The target is a W2 domain-containing protein from Acrobeloides nanus.

Target sequence: MDNVAKNVFASFLALPPVEKGLSGFKKLCKEWTLIWTNYYKPPQSQTQMLHAIEERAAEISSFQKIVPNIIHFLFNDVDVLNEDVILDWYDNLPEDSPLKELVKPVIEWLREDSDDEDSDEEDSDKEN

Starting nanobody, numbered sequentially along the chain: QVQLVESGGGVVQAGGSLRLSCAASGSVSSIRAMAWYRQAPGNVRRLVAAINRSGTETNYEDSVRGRFTISRDNAENTVSLQMNSLKPEDTAIYYCNVGPFNSLRVFEDDSWGQGTQVTVSS

The predicted pose of the binder on its target:
Amino acid sequence: MDNVAKNVFASFLALPPVEKGLSGFKKLCKEWTLIWTNYYKPPQSQTQMLHAIEERAAEISSFQKIVPNIIHFLFNDVDVLNEDVILDWYDNLPEDSPLKELVKPVIEWLREDSDDEDSDEEDSDKEN
Amino acid sequence: QVQLVESGGGVVQAGGSLRLSCAASGSVSSIRAMAWYRQAPGNVRRLVAAINRSGTETNYEDSVRGRFTISRDNAENTVSLQMNSLKPEDTAIYYCNVGPFNSLRVFEDDSWGQGTQVTVSS
């Protein structure tokens, strides 16, 4: 397995707008939409994107703080990360990783949508 | 996109009170937790108080605990901050913020309104 997707995303995260915070990340990320849609569709590439995020968060505390928002944006707005990739990555995070607790709100948000209320077991074939 | 409009700031003597309000509009169905931040001149913006979606959990910066009360009205999509026993060190621009998670620590820090100035004179 090559690391091209990880190295490309790691280089992207090192660009100056990302150092400015979440707003800079979002703006730059939207400018690169064609790269995400053309090169990050394979789950393997999406996992490498998450590994790049994980490695930078270990190095830079100001980046670590916004990781939940970054993952949310990449999933909800950019639509480059699939739910199953995020959940698998989270399940394989080391228990002592600071990201484990930090990103838990994102994971709970994702699971609330898929694990709907108690009546869902009776209404699995919802109309609409 | 959520738009945030803060109001209720002003000039008050130490020991006085103010009530801040923030109205959210736009894509309000995505809002879970809400918060107040403040920024004194030359300083970073820092969290003052946060409240979860149902209003059952709150968090406060240590320096305001017991003096400030955060509350929300989900029907009006507003968050308020009742500030009592004001001190000169409470002088700052106050901003509200919101987040897509029901977490008192993770908010969208790129969706700021104009803020409302609070000035406490000794």

Nothing here is measured: all structures and binding outcomes are computational predictions.

The first mutant, with N102D, D109T and S111E in the binder's CDR3, is a better predicted binder than the start. Binder D109 grazes target L22 and I66, T109 grazes only L22, and the other two positions make no lasting contact in either form. The binder shifts, however, and its R53 gains a salt bridge to target E112, so the benefit may be indirect. This mutant becomes the working design.

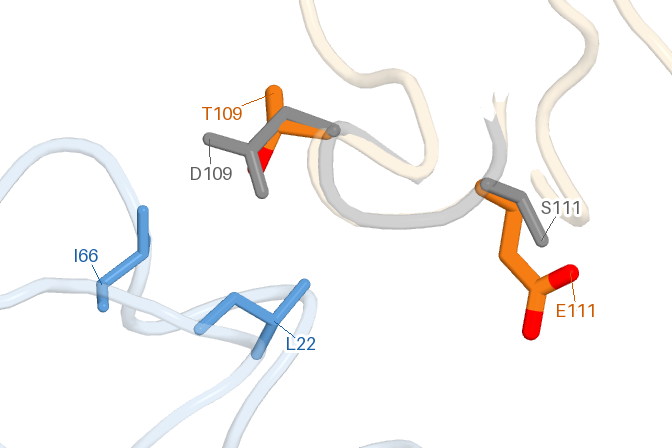
Binder D109T and S111E with target L22 and I66, showing old side chains in gray, new ones in orange and target residues in blue. Throughout, dashed lines are the polar contacts of just the one model drawn; the discussion ignores those that don't recur across predictions.

Adding V28T, R105T and E108N gives a better predicted binder. Binder position 28, in CDR1, stays out of contact, while position 105 loses a faint touch on target E101. Binder E108 has a salt bridge to target K26, whereas neutral N108 merely brushes target N69. The pose moves, but these lost contacts do not explain the gain. All three replacements are carried forward.

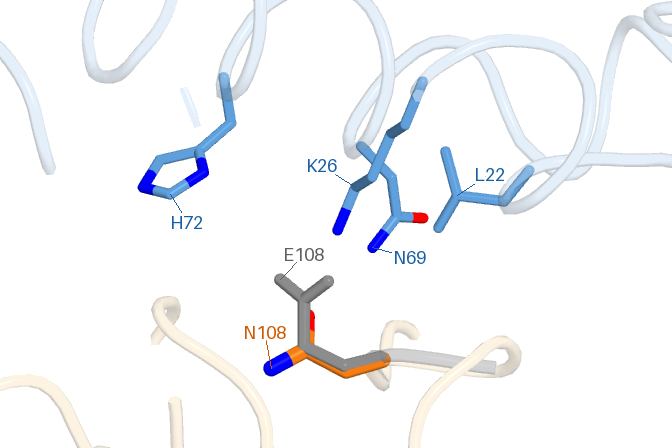
Binder E108N with target L22, K26, N69 and H72.

With T28L, N108P and T109D, the mutant is about as good a predicted binder as the working design. Binder D109 hydrogen-bonds to the backbone of target L22, a residue that T109 only skims. Binder P108 lightly meets target L22 as well as N69, and binder L28 finds no partner. The new bond and shifted pose bring no net advantage, so the working design stands.

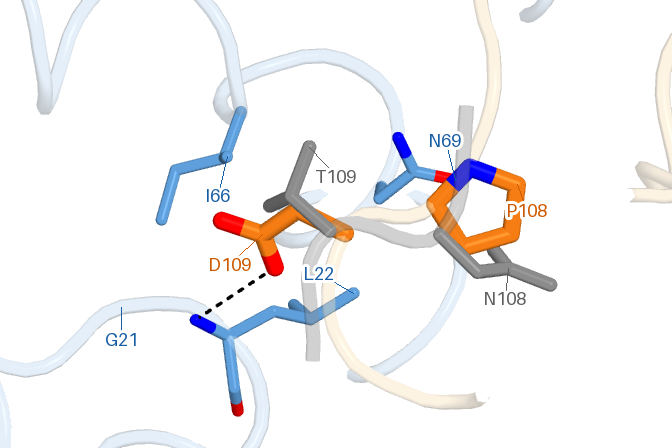
Binder T109D and N108P with target G21, L22, I66 and N69.

P100T, F101L and N108Y make a far poorer predicted binder and are dropped. In the working design, binder P100 rests against target H72, and the ring of binder F101 lies on a largely nonpolar helical patch of target P68, H72, P105, V106 and W109. The mutant cannot be placed reliably, so its contacts are unknown. Losing proline's rigidity or the aromatic ring could be responsible, as could tyrosine's bulk near target N69.

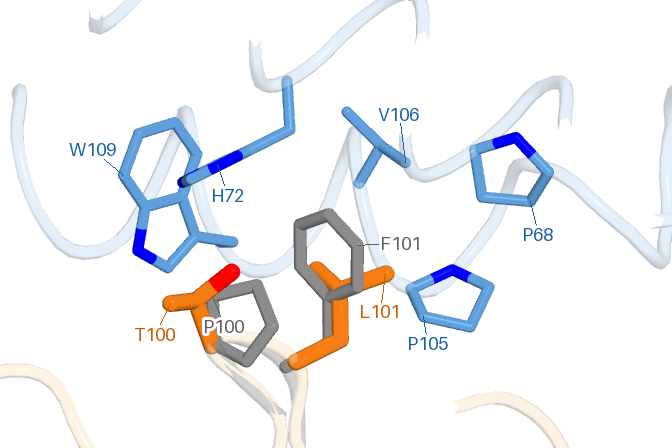
Binder F101L and P100T, laid onto the working design's pose, with target P68, H72, P105, V106 and W109.

The mutant carrying P100V, F101L and F107Y is a poorer predicted binder. Binder V100 still meets target H72, and binder L101 keeps the phenylalanine's partners while adding target N69. But the pose shifts, and binder Y107 lacks the backbone hydrogen bond that F107 makes to target N69. Binder D110 also trades its packing against target L22 and K26 for a hydrogen bond to target S23. The loop may be less well seated, and none of the replacements is kept.

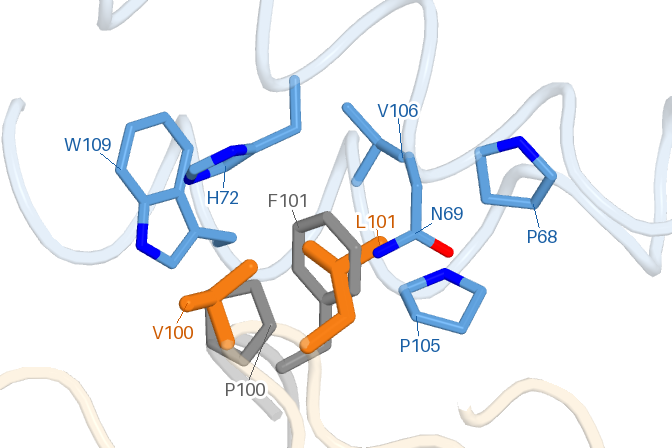
Binder F101L and P100V with target P68, N69, H72, P105, V106 and W109.

Combining F101L, T109L and D110L yields a much poorer predicted binder, which has no dependable placement and is set aside. Binder D110 had lain against target L22, S23 and K26, pairing its charge with the lysine. Leucine cannot form that salt bridge. This may add to the loss of the binder's F101 ring, while its T109 had only a slight contact with target L22 to lose.

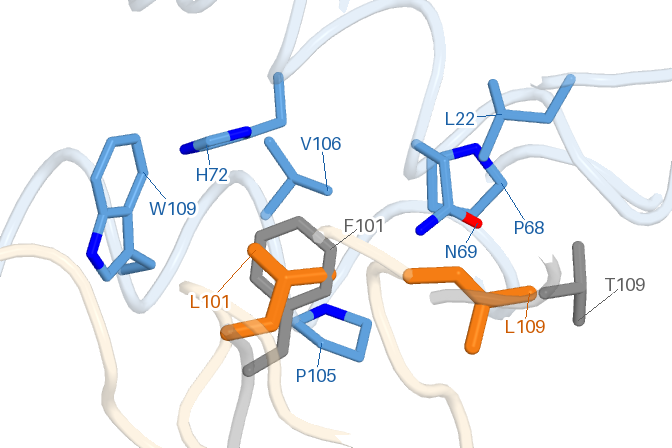
Binder F101L and T109L with target L22, P68, N69, H72, P105, V106 and W109.

T105R, N108P and T109D produce a far better predicted binder, which becomes the working design. Where binder T109 skimmed target L22, D109 forms a salt bridge with target K26, taking over from binder D110. As the pose shifts, binder V106 leaves target P68 and binder F107 settles against target P68, L102 and P105, a nonpolar surface well suited to its ring. Binder R105 and P108 only graze target L102 and N69, respectively.

Proline may help by restricting the loop beside binder F107. Yet N108P and T109D gave no gain when accompanied by T28L, which suggests that their effect depends on having arginine at binder position 105, avoiding leucine at 28, or both.

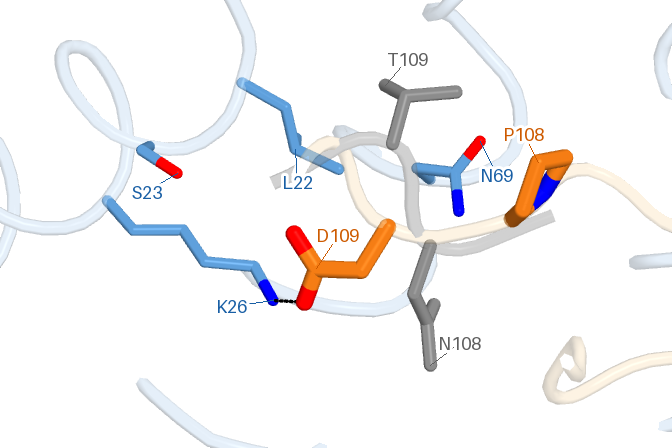
Binder T109D and N108P with target L22, S23, K26 and N69.

R32K, R105T and F107L give a far poorer predicted binder with an uncertain pose, and are discarded. In the working design, binder R32 of CDR1 forms a salt bridge with target D113. Lysine keeps the charge but has different reach and hydrogen-bonding geometry. Leucine lacks the flat face that binder F107 presents to target P68, L102 and P105, and R105T undoes part of the preceding change. Any of these could contribute.

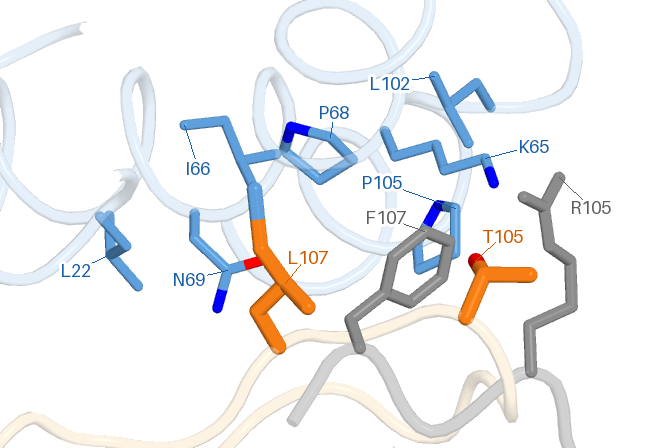
Binder F107L and R105T with target residues including P68, N69, L102 and P105.

With F101L, R105Q and D109S, the result is a much poorer predicted binder. Binder L101 reaches the same target residues as F101, and binder Q105 still brushes target L102. Binder S109, however, loses the salt bridge to target K26. Binder D110 also lets go of target L22, and binder F107 exchanges packing with target P105 for target N69. The missing charge pair is a plausible cause, though it is not tested alone. The working design is unchanged.

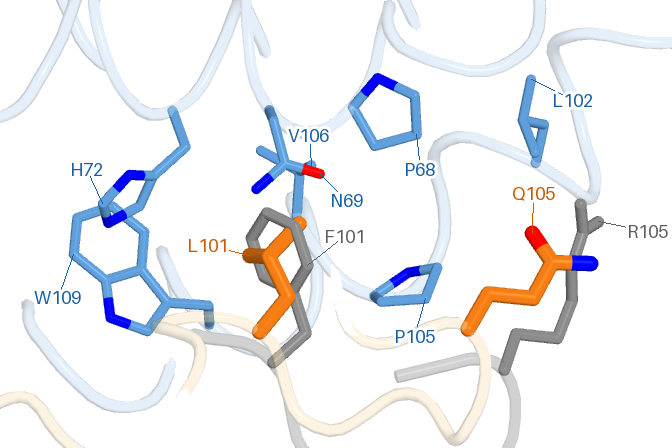
Binder F101L and R105Q with target P68, N69, H72, L102, P105, V106 and W109.

The R53K, F107I and P108Q mutant is a far poorer predicted binder, lacks a reliable pose and is not kept. Binder R53, in CDR2, no longer has a steady partner in the working design, so suspicion falls more on CDR3. There, branched isoleucine may fit target P68, L102 and P105 less well than a ring, and glutamine releases proline's constraint on the backbone.

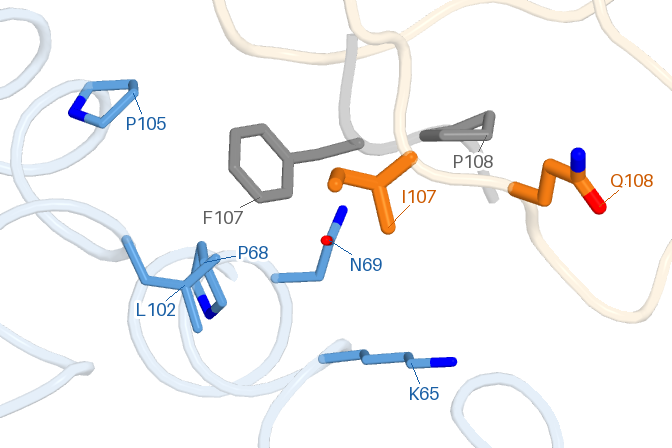
Binder F107I and P108Q with target K65, P68, N69, L102 and P105.

Introducing R53Y, P100L and R105K makes a much poorer predicted binder, so the working design stays. Binder position 53 remains out of contact, and L100 meets target H72 as proline does. Binder K105 loses arginine's light touch on target L102, while binder F107 slips off target P105. These modest changes hint at a disturbed loop but do not fully explain so large a drop.

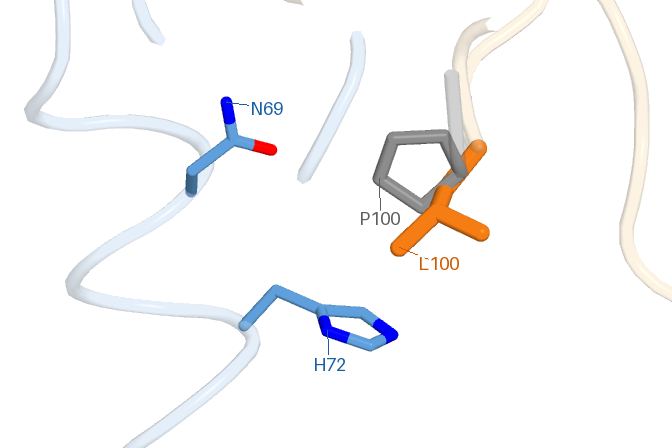
Binder P100L with target N69 and H72.

R53P, F107H and D110Y together give a far poorer predicted binder whose position is unresolved, and none is retained. Histidine is more polar than binder F107 and probably suits the target's nonpolar surface less well. Binder D110 had nestled against target L22 and S23, hydrogen-bonding to their backbone and to the serine side chain. A small carboxylate suits such a site at the start of a helix, where bulky tyrosine may not. Proline could also distort CDR2.

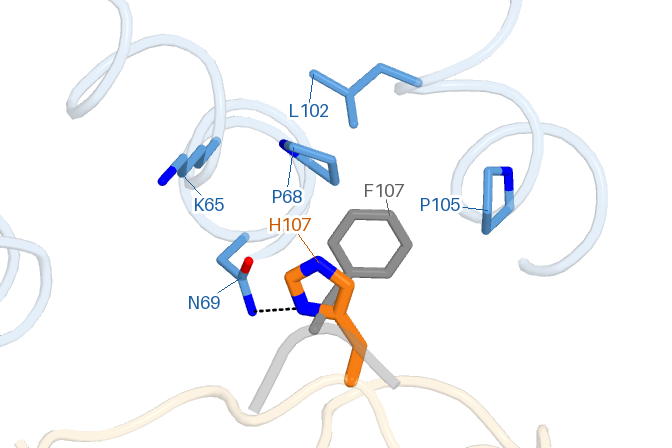
Binder F107H with target K65, P68, N69, L102 and P105.

The mutant with S30R, D102N and P108E is a much poorer predicted binder and is dropped. Its own contacts cannot be assigned with confidence, and the old ones explain little: binder S30 has no steady partner, while binder D102 and P108 just skim target E112 and N69, respectively. A change in loop shape or charge may be involved.

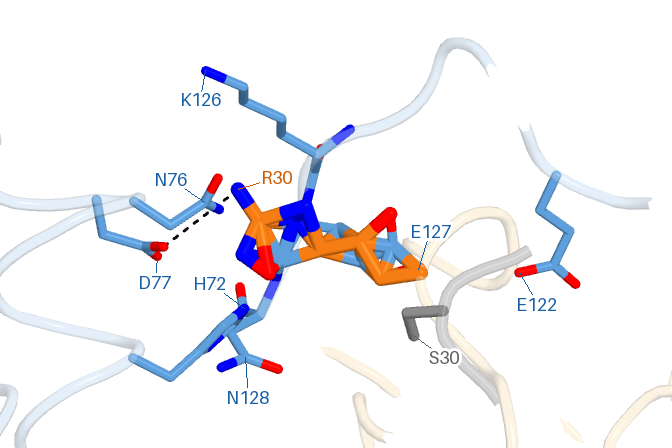
Binder S30R with target H72, N76, D77, E122, K126, E127 and N128.

S30R, E57D and P108D yield a far poorer predicted binder and are not carried forward. Binder positions 30 and 57 make no lasting contact before or after, and D108 grazes target N69 as proline does. Next door, however, binder F107 loses its packing against target P68, L102 and P105, and a regained salt bridge from binder D110 to target K26 does not compensate. This fits the idea that proline helps position the ring, although S30R is shared with the previous mutant and could also be at fault.

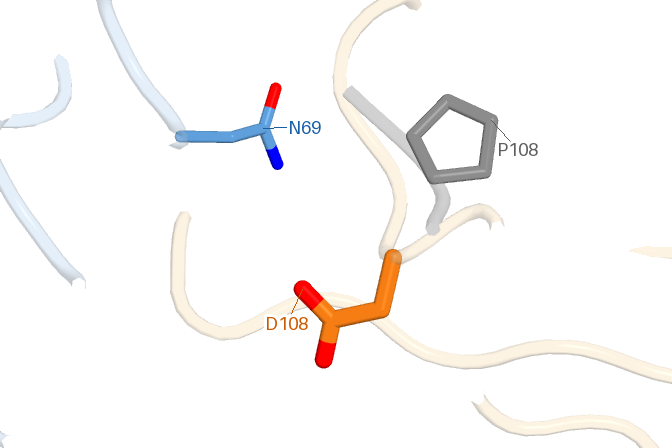
Binder P108D with target N69.

With R105T, F107R and E111S, the nanobody is a much poorer predicted binder and has no trustworthy pose, leaving the working design in place. Binder R105 and E111 had only fringe contacts, with target L102 and S23 respectively. The likelier problem is exchanging the binder's F107 ring for a charged side chain opposite nonpolar target P68, L102 and P105.

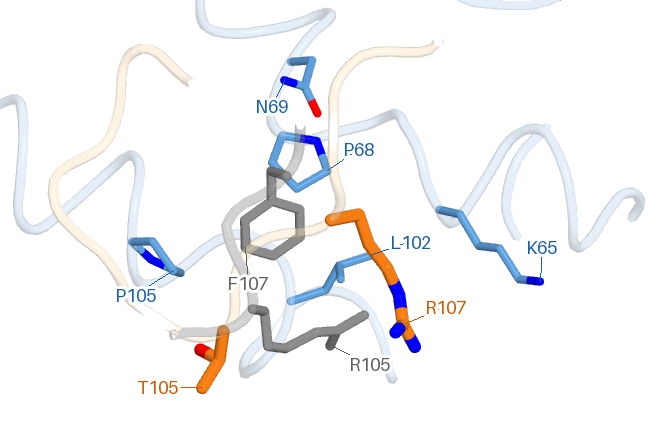
Binder F107R and R105T with target K65, P68, N69, L102 and P105.

E57T, F107R and E111S make a far poorer predicted binder, again without a reliable placement, and are discarded. Binder E57 had no steady contact to lose, and keeping binder R105 does not rescue the other two replacements. Loss of the ring's packing remains the natural inference, but F107R is not separated from E111S.

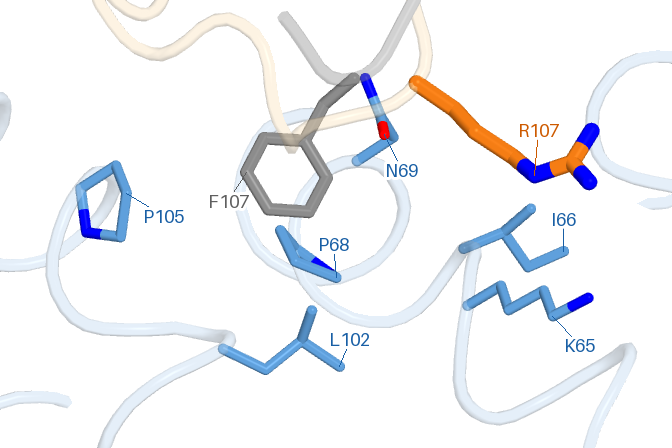
Binder F107R with target K65, I66, P68, N69, L102 and P105.

Combining S30T and A33P in CDR1 with N52S in CDR2 gives a much poorer predicted binder, which cannot be positioned confidently and is not kept. None of the original residues touches the target steadily, so contacts offer no explanation. Proline at binder position 33 might strain the backbone beside R32, the partner of target D113.

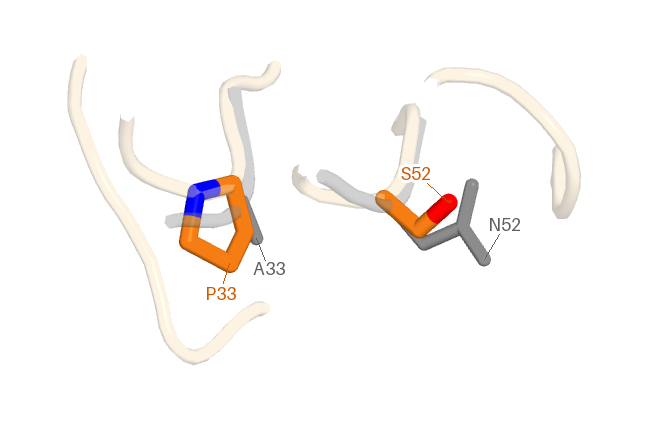
Binder A33P and N52S, laid onto the working design's pose, with no target residue near enough to draw.

The best design overall is the one produced by T105R, N108P and T109D. It is a far better predicted binder than the start, with a confidently modelled interface. Because binder R105 and D109 have returned to their original identities, its net replacements are V28T, N102D, E108P and S111E.

Final sequence: QVQLVESGGGVVQAGGSLRLSCAASGSTSSIRAMAWYRQAPGNVRRLVAAINRSGTETNYEDSVRGRFTISRDNAENTVSLQMNSLKPEDTAIYYCNVGPFDSLRVFPDDEWGQGTQVTVSS

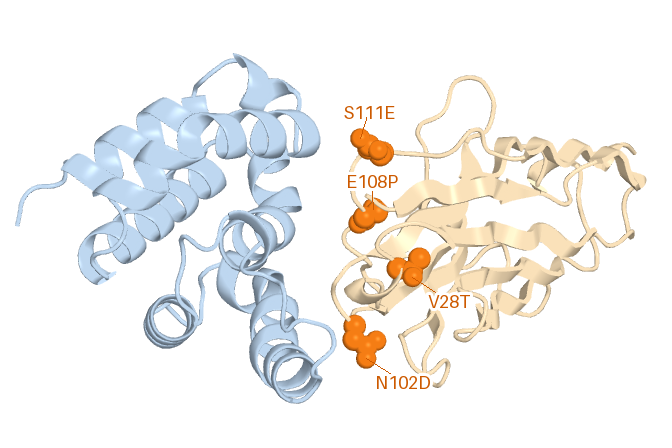
The whole final complex, with the target in pale blue, the binder in pale orange and side chains that differ from the start as orange spheres.

Against this target, the predictions favor a CDR3 that lays two phenylalanines on the helical surface: binder F101 against target P68, H72, P105, V106 and W109, and binder F107 against target P68, L102 and P105, with a backbone hydrogen bond to target N69. Binder P100 and S103 add packing against target H72 and P105, respectively. Binder R105 and P108 touch little but may support the loop's shape. Around this core, the predictions favor complementary polar groups: an aspartate at binder 109 for target K26, another at binder 110 for target L22 and S23, and an arginine at binder 32 for target E112 or D113.

The predictions disfavor mutants that put leucine at binder 101, replace binder P100, F107 or D110, or remove binder P108 once F107 is seated. Since every mutant changes several residues at once, these are preferences inferred from combinations, and no single replacement's contribution is established.